# Fitting a minibinder to a bacterial Nudix hydrolase domain

A lone tryptophan marks the binding site on this bacterial Nudix hydrolase domain-containing protein. It sits among strands that offer a largely nonpolar patch of proline, cysteine and valine, with charged residues and the target's N-terminal segment nearby. The binder is a 65-residue helical miniprotein.

Target sequence: MLATKILELTDVSVIRAAGGVVYRTDPSGETEFAIIHRPAYDDWTLPKGKVEPDESPEDCALREVREETGLRCEIERPLGCTAYVDRRGRDKVACYWLMEAKGGRFRSGIEVDKLAWLPVADAINRLTYPRDKKLLEQQDIP

Starting binder: MSEEEREISRILFNLYYIIGDSKNKSEEEKKLLSLVEQAEFDKAWELVLSPDFAPVLERIMRAQQ

Predicted starting complex, target first:
Amino acid sequence: MLATKILELTDVSVIRAAGGVVYRTDPSGETEFAIIHRPAYDDWTLPKGKVEPDESPEDCALREVREETGLRCEIERPLGCTAYVDRRGRDKVACYWLMEAKGGRFRSGIEVDKLAWLPVADAINRLTYPRDKKLLEQQDIP
Amino acid sequence: MSEEEREISRILFNLYYIIGDSKNKSEEEKKLLSLVEQAEFDKAWELVLSPDFAPVLERIMRAQQ
């Protein structure tokens, strides 16, 4: 357990990103997931952003979800991480949490112009990147 | 989720952040990354605790001072 404490305290050297797989239960009782459209890339993705100094990845995920979707969420559990090269050629690692939306309202903006609430199968089909689809393909997704 | 499970997931994600973009990964590093990507956190933690993973942890701790 000593090594565990040491690892928890160390900073990473890679660009760290954190984001959320956000769900809600609609009035009919169906679970829906929030995915966002970015007009600059014409893609559909999960909300995420860069972890700031002195910010935990969990707090970053909640902040970025709020910034990009307007939603206030509660983290339910971790989902996983992915490594990729961003559009500027920088190595990036993104980690994600399952979240339940508890309030808030989406407003279209420059970076994110649309939010779609979709059942899990439709969300998987709409997402542009296989790495994002895998997060929703986990067996115990609500 | 228990506080222990939260702590374990934080450690696993931090390990992913540390080794996820390295270019010359050992087989143990590749296995850990795959397990975390698939949310196999129990198996990932078992690997982290195994003797096979000790050289990876030693390198990380020395690099971090």
């Amino acid at each position: 357990m000593l090594a565990t404490k040491i690892l928890e305290l160390t900073d990473v050297s890679v660009i760290r990103a954190a984001g959320g797989v956000v769900y809600r239960t609609d009035p009919s009782g169906e679970t829906e997931f929030a995915i966002i459209h970015r007009p600059a890339y014409d893609d559909w993705t999960l909300p995420k952003g860069k972890v700031e100094p002195d910010e935990s990845p969990e707090d970053c995920a909640l902040r970025e979800v709020r910034e990009e979707t307007g939603l206030r969420c509660e983290i339910e559990r971790p989902l996983g991480c992915t490594a990729y090269v961003d559009r500027r050629g920088r190595d990036k690692v993104a980690c994600y949490w399952l979240m339940e939306a508890k309030g808030g309202r989406f407003r279209s903006g420059i970076e994110v112009d649309k939010l779609a609430w979709l059942p899990v199968a439709d969300a998987i089909n709409r997402l542009t990147y296989p790495r994002d689809k895998k997060l929703l393909e986990q067996q115990d997704i609500p | 989720m228990s506080e222990e499970e939260r702590e374990i997931s934080r450690i696993l994600f931090n390990l992913y952040y540390i080794i996820g973009d390295s270019k010359n990964k050992s087989e143990e590093e590749k296995k850990l990354l795959s397990l975390v990507e698939q949310a196999e956190f129990d198996k990932a933690w078992e690997l982290v605790l195994s003797p096979d993973f000790a050289p990876v942890l030693e390198r990380i701790m020395r690099a971090q001072q």

Every structure and binding effect described here is a computational prediction, not a measurement.

The tryptophan is target W97, and it meets F13 on the binder's first helix, which supplies most of the starting interface. Each design edits the baseline, meaning the best binder so far. Edited positions always belong to the binder.

Design 1. E7->H/L15->H changes helix 1, where E7 grazes target T4 and L15 rests against target L7. As far as predicted binding goes, the pair is strongly detrimental. The variant has no reliable placement on the target, so its contacts are unknown. Losing a nonpolar leucine pairing is a plausible cause, but the two edits cannot be separated.

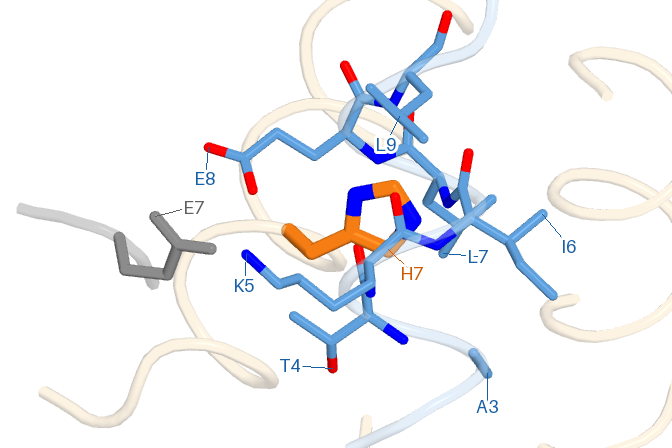
E7->H laid onto the baseline pose near target T4 and L7, with the old side chain gray, the new one orange and target residues blue. These views use one predicted model apiece and draw its polar contacts as dashes; the text goes by what most predictions agree on, which may be fewer bonds.

Design 2. M1->E/Y16->E introduces two acids. M1, at the binder's tip, touches target R77 and P78, while Y16 on helix 1 covers target C81, T82 and V93 and hydrogen-bonds to the backbone of A83. When you put these edits into the binder, predicted affinity falls sharply. No dependable pose emerges. Glutamate probably makes a poor substitute for a ring on this mostly nonpolar surface, although M1->E may contribute.

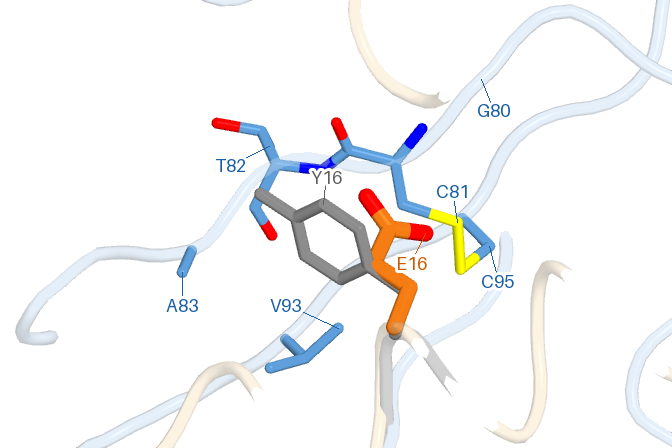
Y16->E laid onto the baseline pose beside target C81, T82, A83 and V93.

Design 3. R6->K exchanges one positive side chain for another at a helix 1 position with no consistent target contact. The variant is predicted to bind much less strongly. Its position on the target becomes uncertain, and the contacts do not explain why.

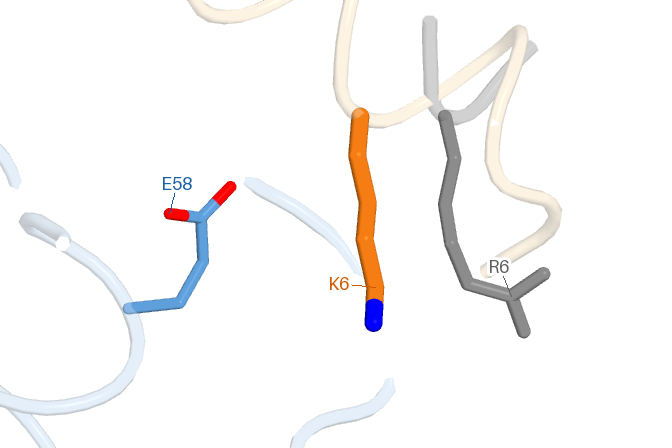
R6->K shown with target E58.

Design 4. M61->R puts a charge on helix 4, where methionine lies against target I6. The binder bearing it is expected to stick to the target worse than the baseline. It finds no clear pose. Disturbing the contact with I6 may matter in this sequence, but there is no trustworthy structure to confirm that.

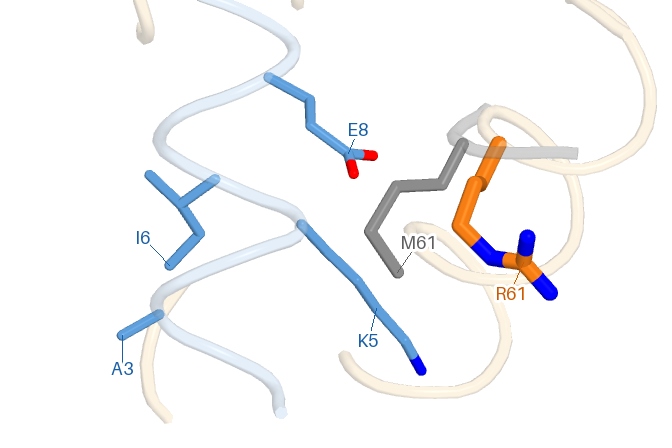
M61->R near target K5, I6 and E8.

Design 5. F41->L replaces the helix 3 ring that leans on target P78. In this model, the edit appears to leave the binder far worse at binding, with no settled placement. Aromatic rings often stack well against proline, and the smaller, branched leucine may be unable to provide the same broad face.

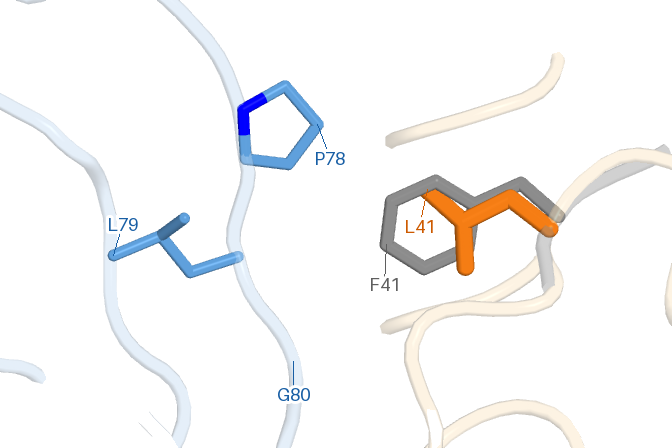
F41->L laid onto the baseline pose beside target P78, L79 and G80.

Design 6. F13->Q/G20->F removes one ring from helix 1 and adds another. F13 contacts target P78, G80, C81, C95 and W97, whereas G20 only brushes target A83 and V93. Modeling suggests that the binder roughly retains its affinity, and the starting design remains the baseline. Q13 still meets target C81, C95 and W97 and hydrogen-bonds to the backbone of L79. F20 spreads across target V14, A83, D91 and V93, while binder N14 and D21 gain hydrogen bonds. Both edits may be harmless, or a gain at one may offset a loss at the other.

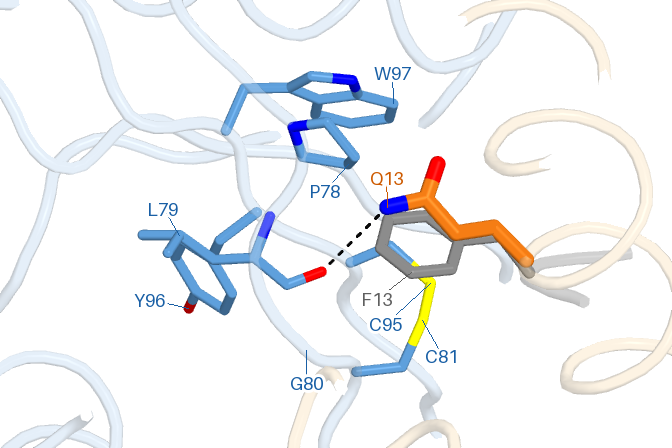
F13->Q among target P78, L79, C81, C95 and W97.

Design 7. E4->K/A39->R adds positive charge in two places. E4 on helix 1 has no lasting target contact, and A39, in a loop, skims target L79 and Q138. For predicted binding, the combination is highly detrimental. No reliable complex forms in the model. Arginine may crowd the surface near L79, or the charge shift may be unfavorable, but neither edit can be singled out.

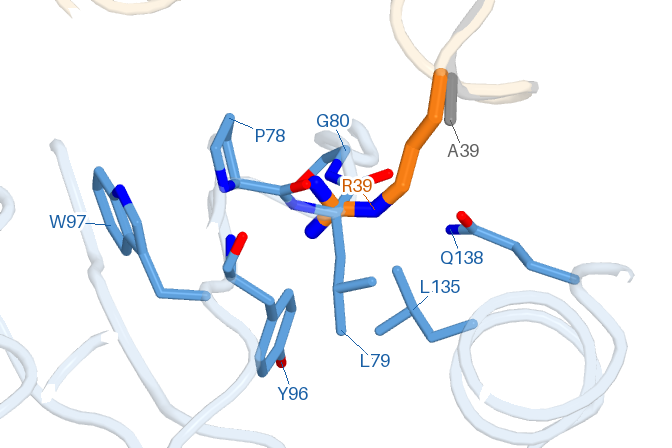
A39->R laid onto the baseline pose near target L79, L135 and Q138.

Design 8. Y17->T/D21->V edits the far end of helix 1. Y17 touches target R16, P57, V93 and C95 and hydrogen-bonds to the backbone of A17. D21 sits against target V14 and the similarly charged D91. With these edits, predicted affinity rises, and this becomes the baseline. T17 nestles against target V14, R16 and V93, and V21 keeps the neighbors that aspartate had. Elsewhere, binder N14 gains hydrogen bonds to target R16 and the L7 backbone, and binder A39 settles onto target L79. Relief of charge repulsion is a likely contributor, though the smaller residue at 17 may also help the helix seat.

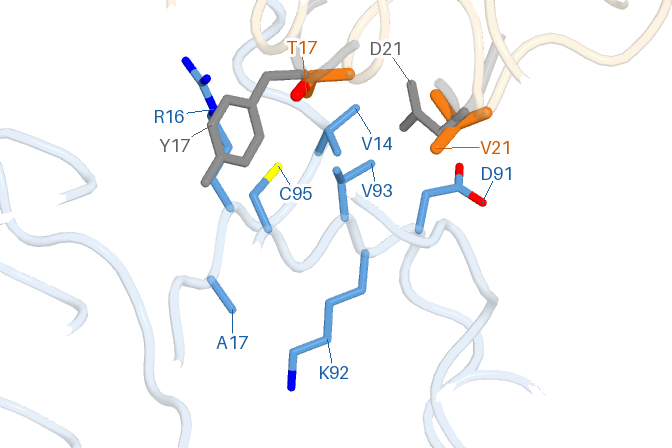
Y17->T/D21->V with target V14, R16, D91 and V93.

Design 9. T17->I makes the side chain facing target V14, R16 and V93 slightly larger and wholly nonpolar. The variant probably binds far less strongly, according to the model, which cannot place it with confidence. Size alone is an unconvincing explanation, since tyrosine fits here in the starting design. Threonine and tyrosine both carry a hydroxyl, so some polarity may be welcome beside target R16.

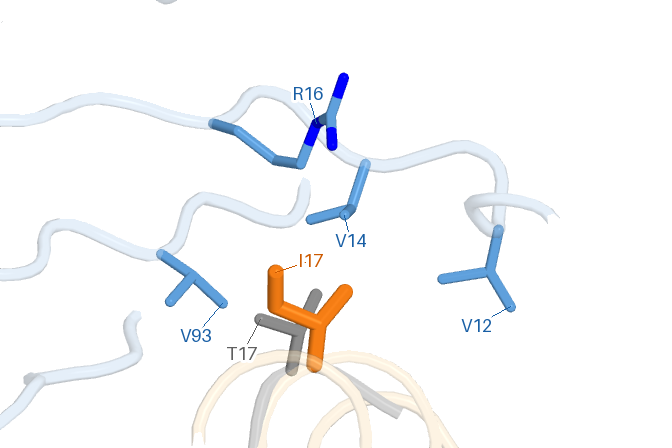
T17->I beside target V14, R16 and V93.

Design 10. T17->L/V21->W replaces the same threonine, along with the valine that contacts target V14 and D91. This binder is expected to stick much more weakly than the baseline, and its pose is unresolved. Leucine also lacks a hydroxyl, which fits the polarity idea, but the bulk of tryptophan could be a separate problem.

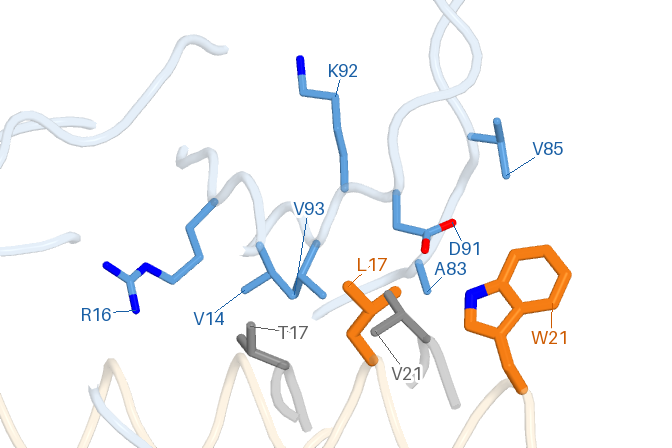
T17->L/V21->W with target V14, R16, A83, D91 and V93.

Design 11. S9->V changes a helix 1 serine that makes only glancing contact with target P78 in the baseline. In this model, the edit appears to leave the binder better at binding, and it is carried forward. V9 sits firmly against P78, and binder N14 gains a hydrogen bond to the backbone of target L9. Valine's methyl groups probably suit the nonpolar proline ring better than a small hydroxyl does.

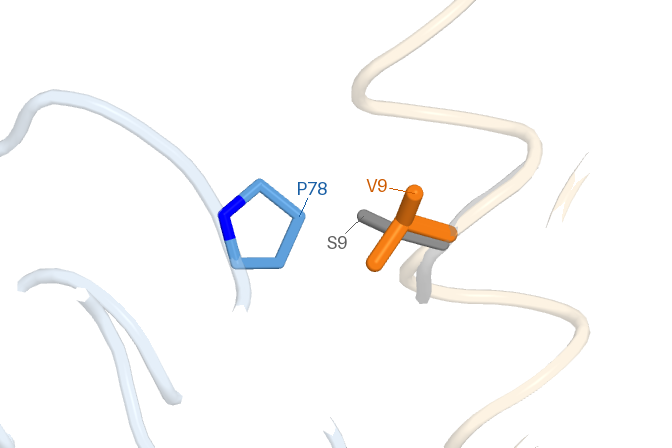
S9->V next to target P78.

Design 12. G20->A/M61->E alters helices 1 and 4. In the baseline, G20 just reaches target A83, and M61 rests on target K5 and I6. Modeling suggests that the binder gains affinity, so both edits join the baseline. A20 lightly touches target A83 and V93, while E61 only grazes target L2. Binder N14 and Q64 each lose a hydrogen bond to the target backbone, and binder I60 leaves target L9, so the contacts do not explain the gain. Alanine may stabilize the helix better than glycine, but its effect is not isolated.

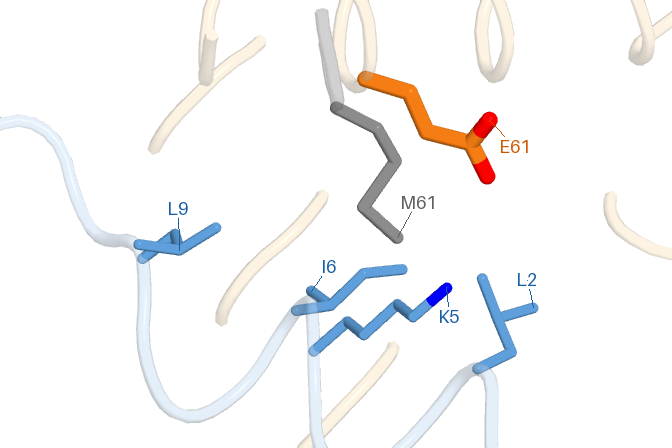
M61->E near target L2, K5, I6 and L9.

Design 13. V36->S/F41->L trims two nonpolar side chains: V36 on helix 2 meets target C81, and F41 covers target P78 and L79. In terms of predicted binding, the pair is very detrimental, and no convincing pose remains. F41->L is damaging alone in design 5 and may be enough to explain this, leaving the cost of serine unknown.

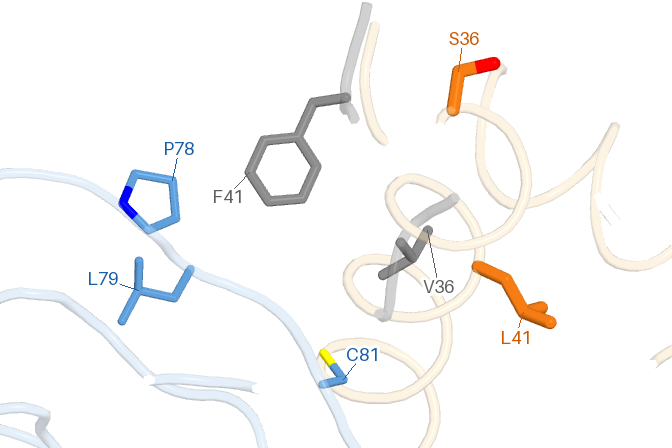
V36->S/F41->L laid onto the baseline pose by target P78, L79 and C81.

Design 14. N14->D/A63->R changes a helix 1 asparagine that touches target L7 and hydrogen-bonds to target R16 and the I6 backbone. A63 on helix 4 has no regular target partner. When you make both edits, predicted affinity roughly holds, and the baseline stays. D14 keeps the L7 contact and forms a salt bridge with R16, while R63 makes no steady contact. The backbone hydrogen bond disappears, as does binder I11's contact with target I6, so the new charge pair may simply repay those losses.

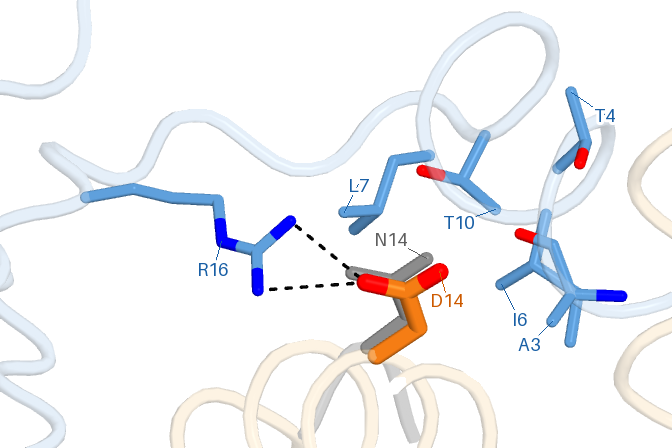
N14->D among target I6, L7, T10 and R16.

Design 15. E37->K/E61->A removes two acids at the rim. E37 on helix 2 skims target G80, C81 and Q138, and E61 brushes target L2. The variant is predicted to bind far less strongly. A61 keeps the same faint contact, whereas K37 comes close to target K134. Repulsion between the lysines is a reasonable suspect, although E61->A could share the blame.

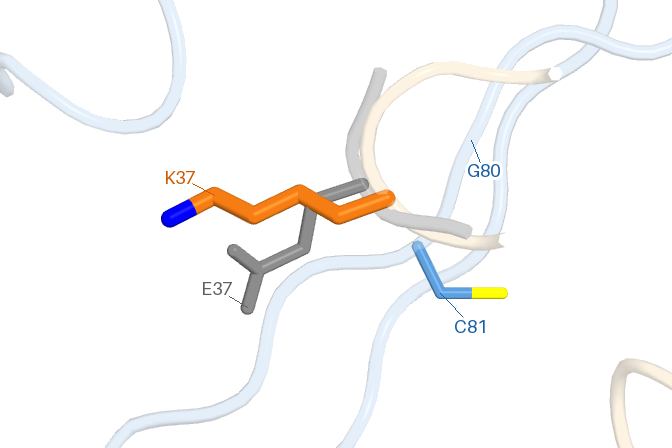
E37->K beside target G80 and C81.

Design 16. V21->R/E37->F puts larger side chains where valine contacts target V14 and D91 and where glutamate grazes target G80, C81 and Q138. The binder bearing them is expected to stick far worse than the baseline. Its placement is too uncertain to show whether arginine pairs with D91. Crowding at either site, or losing the glutamate, could be responsible.

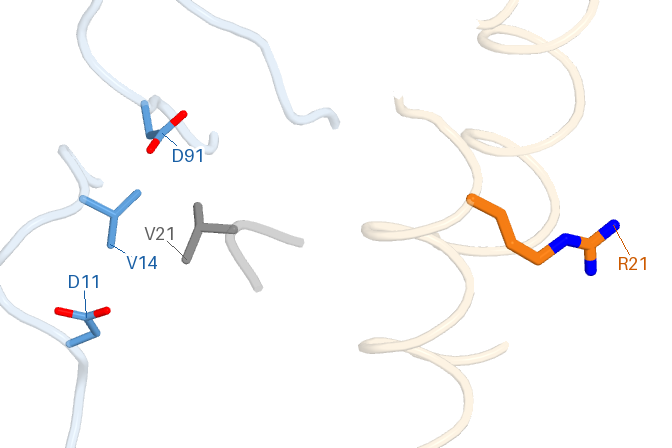
V21->R laid onto the baseline pose near target D11, V14 and D91.

Design 17. I11->T/E61->R edits residues facing the target's N-terminal helix, where I11 lies on target A3 and I6 and E61 just reaches target L2. In this model, the binder appears about as good at binding as before, and neither edit is kept. T11 only brushes target T4 and L7, and binder N14 loses its hydrogen bond to the target I6 backbone, but R61 now rests against I6. That contact may compensate. Given design 4, arginine's effect at 61 seems to depend on the surrounding sequence.

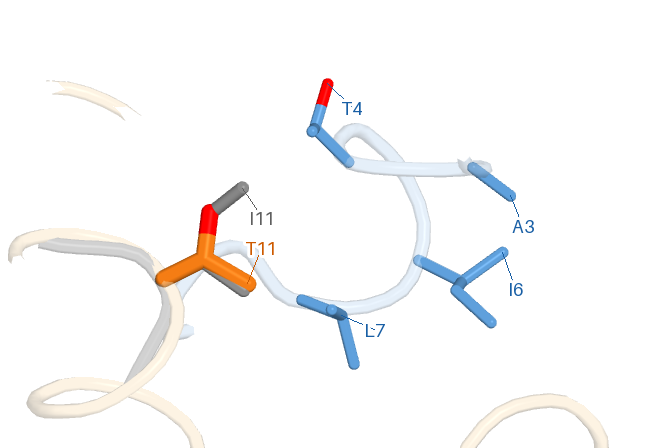
I11->T with target A3, T4, I6 and L7.

Design 18. V9->A/E37->D shortens both the valine on target P78 and the glutamate bordering target G80, C81 and Q138. Modeling suggests that the binder loses a great deal of affinity. A9 scarcely reaches P78, D37 grazes target L79 and C81, and binder Y16 loses its packing and hydrogen bond with target A83. Weaker coverage of the proline fits design 11, though the shorter acid may matter too.

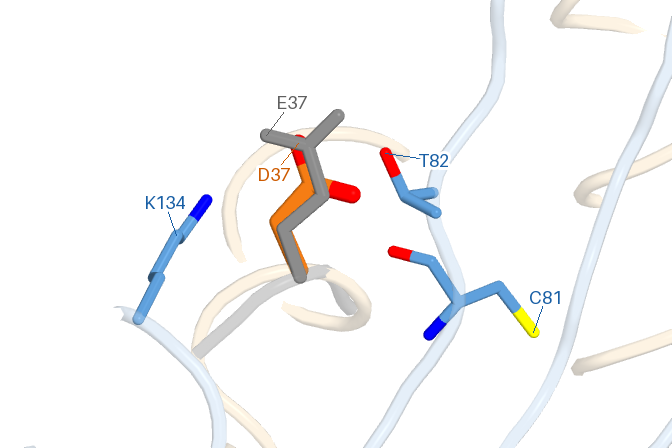
E37->D near target C81, T82 and K134.

The best binder overall is design 12, which carries S9->V/Y17->T/G20->A/D21->V/M61->E. It is predicted to bind far better than the starting design, with a confidently modeled interface.

Final binder: MSEEEREIVRILFNLYTIIAVSKNKSEEEKKLLSLVEQAEFDKAWELVLSPDFAPVLERIERAQQ

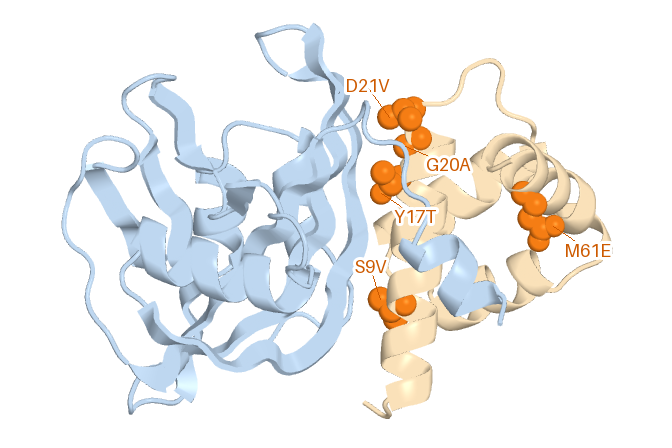
The final complex, with the target pale blue, the binder pale orange and side chains that differ from the start as orange spheres.

The predictions favor a binder that lays helix 1 across the target's strands and surrounds target P78 with nonpolar side chains. Valine at binder position 9 and phenylalanine at 41 have the clearest support, each from a single edit. Binder F13 covers target C81, C95 and W97, although glutamine is tolerated there alongside G20->F. Binder V36 adds contact with C81, and binder Y16 combines ring packing with a hydrogen bond to the target A83 backbone.

Near target V14, R16 and D91, the favored binder residues are a polar partner for R16 at 14 (asparagine or aspartate), threonine at 17 and a compact, uncharged valine at 21. Binder I11 and L15 provide nonpolar contact with the target's N-terminal helix. Alanine at 20 and glutamate at 61 are supported as a pair.

The predictions argue against purely aliphatic replacements at 17, leucine at 41 and, for unexplained reasons, lysine at 6. More tentatively, because the evidence comes from paired edits, they discourage histidine at 15, an acid at 16, bulky residues at 21 or 39, and replacing the glutamate at 37.